User: Which surface does this minibinder cover on its target, a DUF1893 domain-containing protein from Bacteroides?

Target: MYQADSAFMKGAAIADKVIGKGAAALMVLGGFKTVYADIISTPALALLCEAGIETTFAQEVPHIINRDKTGWCPLETACMELNTVEEMYPVIQNFISRIRAK

Starting binder: GKLRYLKFFDENGNFLFYAVIDEEDGEYFLLDKNKERIVEYPSDDKEIAEGAFEFIKLLMGSPYH

Modelled complex:
Amino acid sequence: MYQADSAFMKGAAIADKVIGKGAAALMVLGGFKTVYADIISTPALALLCEAGIETTFAQEVPHIINRDKTGWCPLETACMELNTVEEMYPVIQNFISRIRAK
Amino acid sequence: GKLRYLKFFDENGNFLFYAVIDEEDGEYFLLDKNKERIVEYPSDDKEIAEGAFEFIKLLMGSPYH
Repeated sequence: MYQADSAFMKGAAIADKVIGKGAAALMVLGGFKTVYADIISTPALALLCEAGIETTFAQEVPHIINRDKTGWCPLETACMELNTVEEMYPVIQNFISRIRAK
Repeated sequence: GKLRYLKFFDENGNFLFYAVIDEEDGEYFLLDKNKERIVEYPSDDKEIAEGAFEFIKLLMGSPYH
């Protein structure tokens, strides 16, 4: 049920103002080809680059501060201590499960 | 509340739409290139639009309870 087609954005591109590692992991799993950011964190950039995703940004920062005010607190919080897509995959799959169980 | 804009592009680099997210309540909607609300989406782009909705829901964490 959950991953008949894991690359649900297959080849698309996205621009987002602030990208942290949780969002970057979603972008990897979604299959985005290209990502544009105003601000990207070092861990997020590493995830995108390791996945071969073409990434453009205006500013790189060591980490994203004040995430609980951006509206993606649960995923970013769950991934706070994680550093690779492999580590984050079970956490993200849990979120995918809950969304798709409707 | 605070509004967040995402821009989506197809695999050829063509602009598709904006997604506008109200970060306080998790409501979202799509805007065209002129920033007007999209009422109908062409069937040729429907699959990628549905993917974008999926991505937005995952990004917002599961706004449904």

Advisor: The binder's first strand pairs with the target strand around Ala13 and Ala15, while its helix covers a neighbouring patch including target Phe8, Met9, Leu26 and Phe32. All structures and binding outcomes here are computed from modelled complexes, not measured.

User: Does the binder lose affinity with arginine in place of Glu54 and asparagine in place of His65?

Advisor: No, it gains predicted affinity and becomes the current lead. Helix position 54 still touches target Phe8 but gives up its salt bridge to target Arg100, and the pose shifts. Loop position 65 has no steady contact either way, so the contacts leave the gain unexplained.

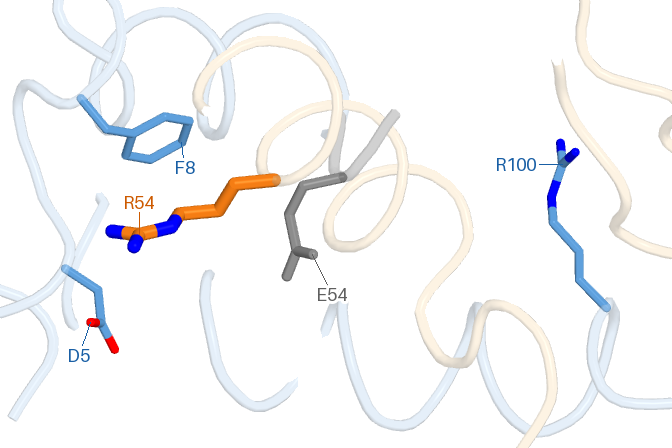
Arginine in place of Glu54 near target Asp5, Phe8 and Arg100, with the old side chain gray, the new orange and target residues blue. Each close-up shows one of several predicted models, with close polar atoms joined by dashes; the text counts only contacts that most of the models share.

User: Does glutamine in place of Leu59 make a better or worse binder?

Advisor: A far worse one, by prediction. The helix leucine rests against target Ala23 and Leu26, whereas glutamine only grazes Leu26. The pose shifts and binder Arg4 loses its salt bridge. A polar amide probably suits this greasy spot poorly.

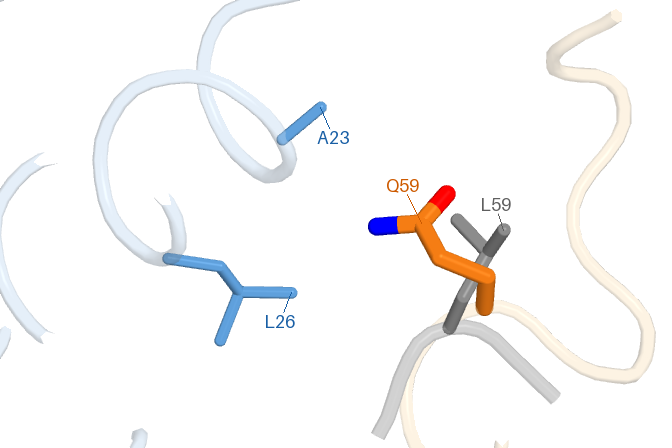
Glutamine in place of Leu59 near target Ala23 and Leu26, with the old binder laid onto the new pose.

User: What would you anticipate from glutamine in place of Phe8, alanine in place of Leu58 and histidine in place of Ser62?

Advisor: A steep predicted decline, with no reliable placement of the binder. In the lead, strand residue Phe8 meets target Met9, Ile14 and Phe32, helix residue Leu58 meets target Phe8 and Leu26, and Ser62 has no steady partner. Lost hydrophobic packing is a plausible cause, though no change is isolated.

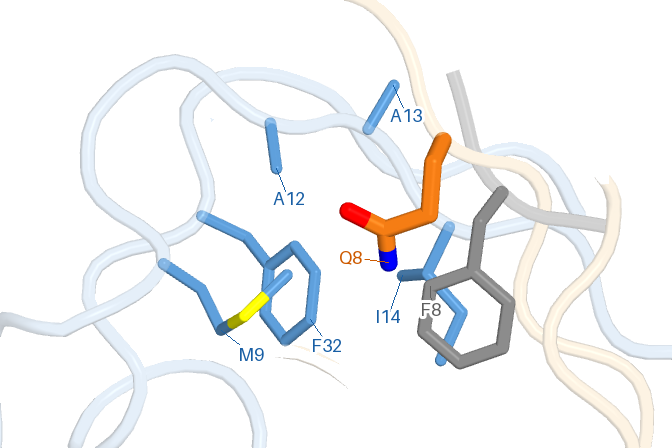
Glutamine in place of Phe8 near target Met9, Ile14 and Phe32.

User: What is your verdict on leucine in place of Phe8?

Advisor: Unfavourable; predicted binding goes down. Leucine keeps target Phe32 but loses Met9 and Ile14, and the pose moves. Hydrophobicity alone seems insufficient without the ring's reach.

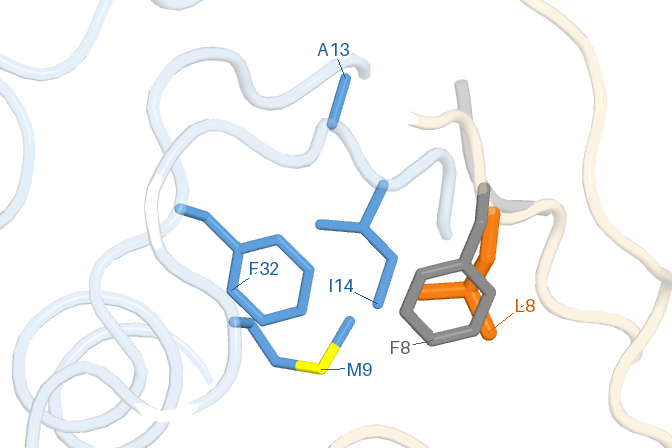
Leucine in place of Phe8 near target Met9, Ile14 and Phe32.

User: Is affinity lost with methionine in place of Arg4 and tryptophan in place of Phe55?

Advisor: Yes, predicted affinity is lost. Methionine forfeits the strand's salt bridge to target Asp16. On the helix, tryptophan keeps phenylalanine's contacts with target Phe8, Ile14, Leu26, Met27 and Phe32, and adds a hydrogen bond to the Leu26 backbone. Either the missing charge or the extra bulk could be responsible.

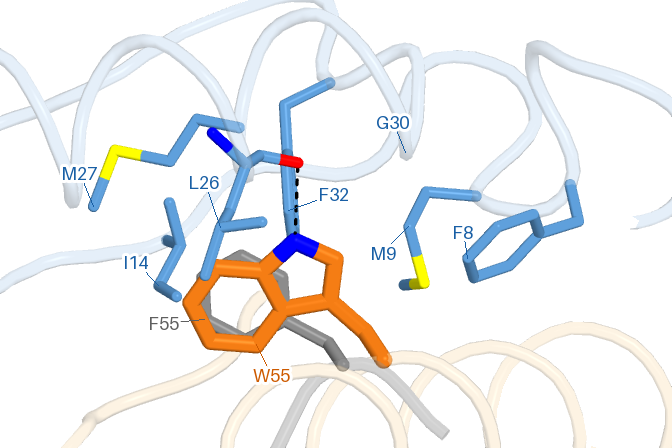
Tryptophan in place of Phe55 among target Phe8, Ile14, Leu26, Met27 and Phe32.

User: Is the binder better or worse with histidine in place of Phe55?

Advisor: Much worse, the predictions say. Histidine loses target Ile14 while keeping the other neighbours. Burying a smaller, polar ring among hydrophobic side chains is probably costly.

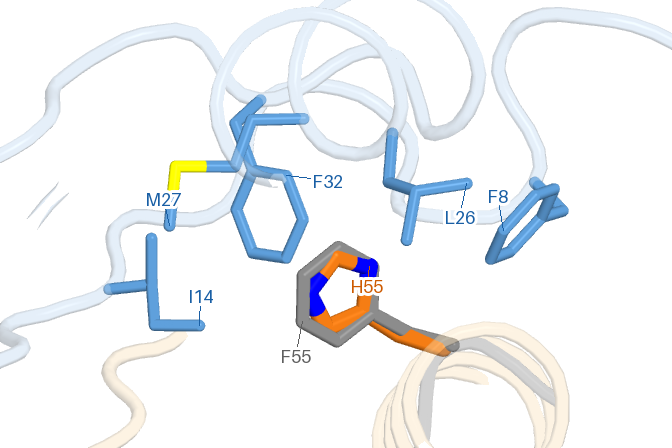
Histidine in place of Phe55 among target Phe8, Ile14, Leu26, Met27 and Phe32.

User: What do you expect from tyrosine in place of Glu23?

Advisor: A predicted improvement, making this the current lead. Neither residue at this loop position touches the target steadily, and binder Leu59 loses contact with target Leu26, so the contacts offer no explanation.

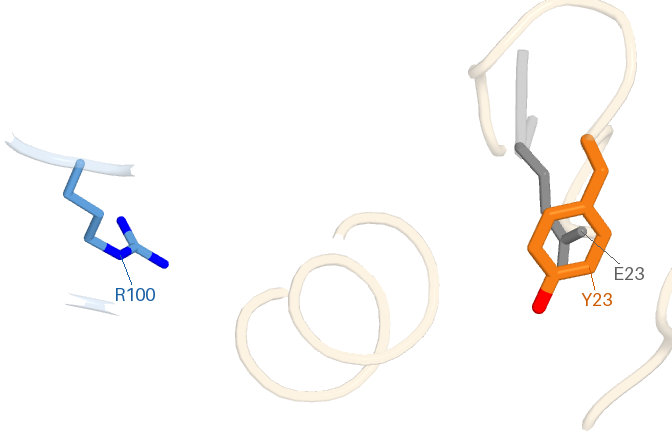
Tyrosine in place of Glu23, shown with target Arg100.

User: How do you judge proline in place of Lys2?

Advisor: Neutral; predicted binding is about flat, and the lead keeps lysine. Neither side chain at this loop position has a steady target partner.

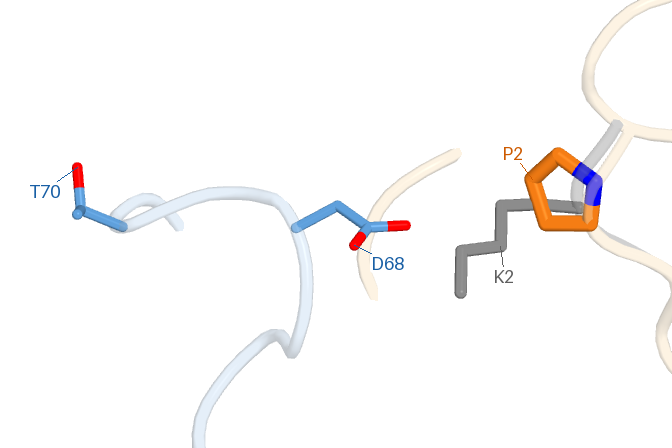
Proline in place of Lys2, shown with target Asp68 and Thr70.

User: Does affinity fall with lysine in place of Glu36, glutamate in place of Arg54 and leucine in place of Phe55?

Advisor: Yes, modelled affinity falls. In the current lead, Arg54 touches target Phe8 and holds target Asp5 through a salt bridge and a backbone hydrogen bond; glutamate trades these for target Arg100. Leucine keeps target Leu26 and Phe32 but loses Ile14 and Met27. Loop position 36 stays without steady contacts. Either helix change could explain the drop.

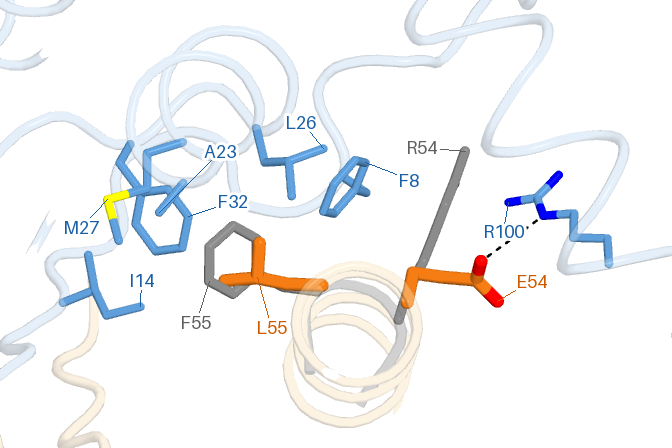
Leucine in place of Phe55 and glutamate in place of Arg54, with target Ile14, Leu26, Met27, Phe32 and Arg100.

User: Do glutamate in place of Arg4 and arginine in place of Lys7 give a better or worse binder?

Advisor: A worse one, as modelled. Glutamate replaces the salt bridge to target Asp16 with a nearby like charge, and the pose shifts. Strand position 7 keeps its backbone hydrogen bond to target Ala15 and gains packing there. Repulsion is the likelier cause, though this trial cannot separate the changes.

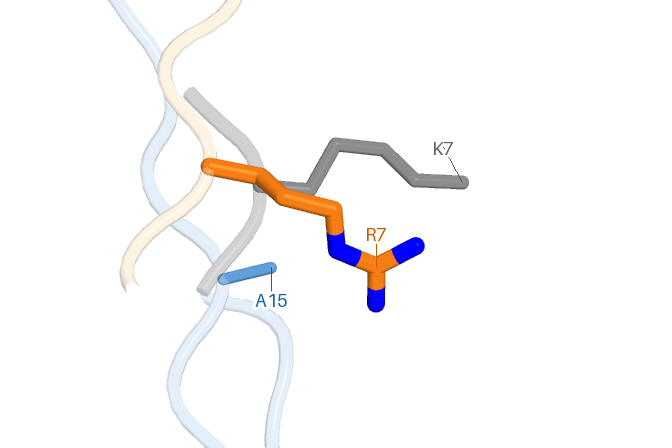
Arginine in place of Lys7 beside target Ala15.

User: What outcome would you anticipate for alanine in place of Phe55?

Advisor: A large predicted decline. Alanine reaches only target Phe32, losing Ile14, Leu26 and Met27. Binder Leu59 and Asn65 gain contacts, but these apparently cannot make up for an underfilled hydrophobic pocket.

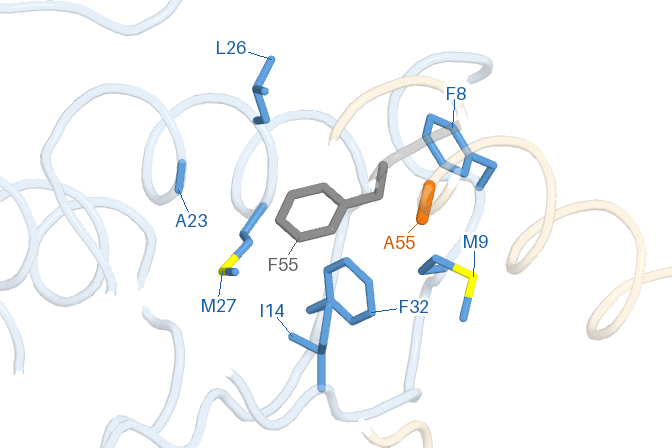
Alanine in place of Phe55 near target Ile14, Leu26, Met27 and Phe32.

User: What verdict would you give methionine in place of Tyr5, lysine in place of Phe8 and glutamate in place of Phe9?

Advisor: Strongly unfavourable; predicted binding drops and no dependable pose emerges. In the lead's strand, Tyr5 only brushes the target, Phe8 meets target Ile14 and Phe32, and Phe9 pairs with the target's Ala13 backbone and leans on its Tyr36. Charges replacing those phenylalanines probably disrupt the packing, though individual effects are unknown.

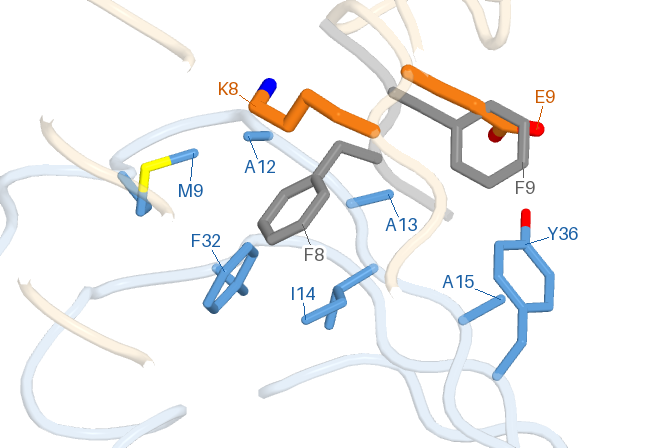
Lysine in place of Phe8 and glutamate in place of Phe9 near target Ala13, Ile14, Phe32 and Tyr36, with the variant laid onto the earlier design's pose.

User: Does tyrosine in place of Phe8 cost affinity?

Advisor: Yes, it costs predicted affinity. Tyrosine keeps target Ile14 and Phe32 and adds Met9, while binder Ala52 loses Met9. The contacts give no clear reason, but the hydroxyl may sit badly in nonpolar surroundings.

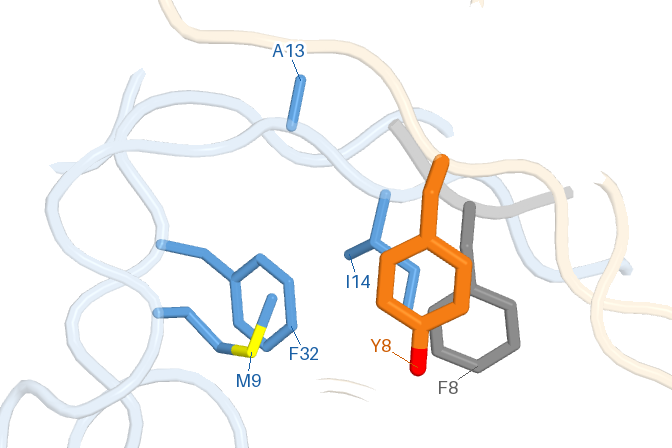
Tyrosine in place of Phe8 near target Met9, Ile14 and Phe32.

User: Is tyrosine in place of Ala52 better or worse for binding?

Advisor: Worse, by prediction. Both residues touch target Met9 from the helix, and binder Phe55 even gains contacts. Crowding is possible, but the contacts do not account for the decline.

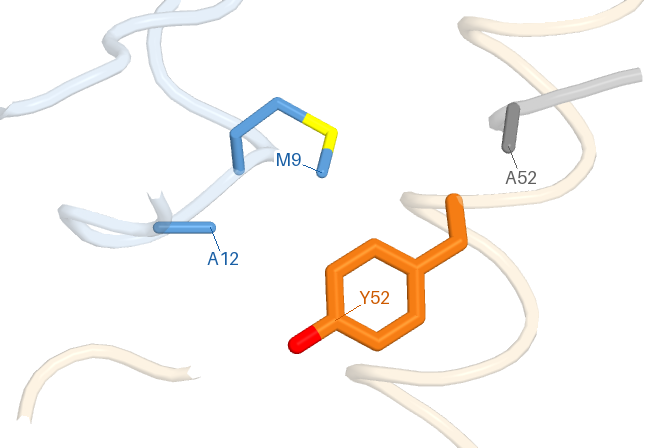
Tyrosine in place of Ala52 near target Met9 and Ala12.

User: What do you anticipate from valine in place of Lys7, tyrosine in place of Ile48 and alanine in place of Gly61?

Advisor: A predicted improvement, so these changes enter the current lead. Valine, which favours strands, keeps the backbone bond to target Ala15 and adds packing there. On the helix, tyrosine retains target Ala12, reaches Met9 and hydrogen-bonds to the Lys10 backbone. Alanine, like glycine, only skims target Phe95 and Ile99, but may steady the helix. Any of them could contribute.

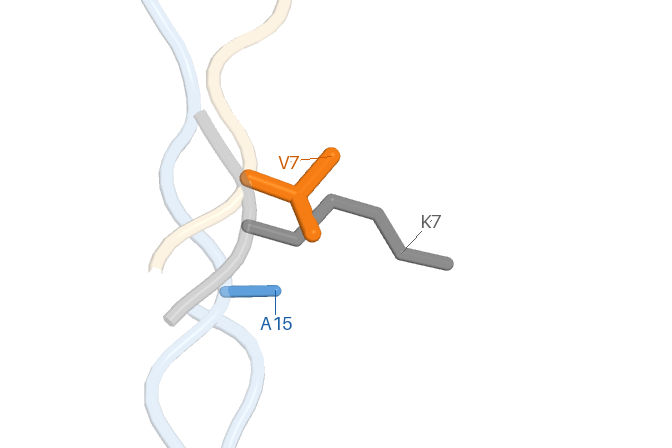
Valine in place of Lys7 beside target Ala15.

User: And your verdict on histidine in place of Phe8?

Advisor: Unfavourable; computed binding goes down. Histidine keeps target Ile14 and Phe32 but loses Met9, and binder Tyr48 and Arg54 lose their hydrogen bonds to the target backbone. As with leucine and tyrosine, the site appears to prefer a large, wholly nonpolar ring.

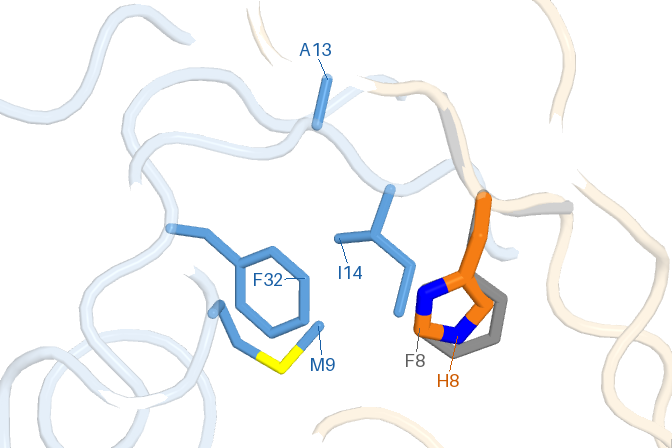
Histidine in place of Phe8 near target Met9, Ile14 and Phe32, with the old binder laid onto the new pose.

User: Which design is best overall?

Advisor: The current lead, carrying Val7, Tyr23, Tyr48, Arg54, Ala61 and Asn65. It is predicted to bind far better than the start, with a confidently modelled interface.

Final binder: GKLRYLVFFDENGNFLFYAVIDYEDGEYFLLDKNKERIVEYPSDDKEYAEGAFRFIKLLMASPYN

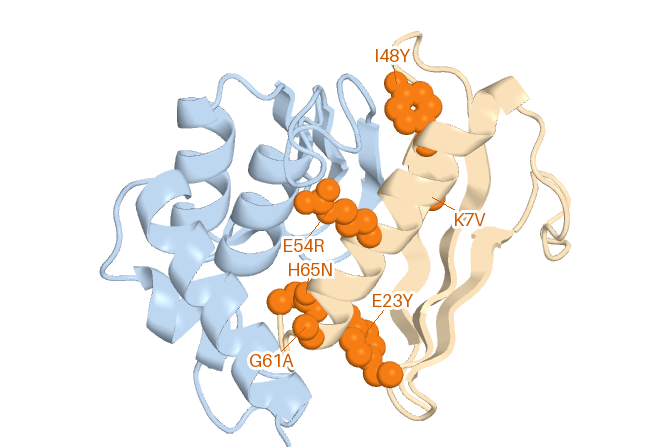
The whole final complex, with the target pale blue, the binder pale orange and side chains that differ from the start as orange spheres.

User: What does this target want from a binder?

Advisor: The predictions favour phenylalanine at binder positions 8 and 55, covering the hydrophobic patch around target Ile14 and Phe32, with leucines at 58 and 59 beside target Leu26. They retain backbone pairing from binder positions 7 and 9 to target Ala15 and Ala13. At the edges, they favour designs with Arg4 facing target Asp16, Arg54 facing target Asp5, and Val7 and Tyr48 adding packing, though none of these is tested alone. They argue against smaller or more polar residues at 8 and 55, glutamine at 59, tyrosine at 52 and, less certainly, a negative charge beside target Asp16.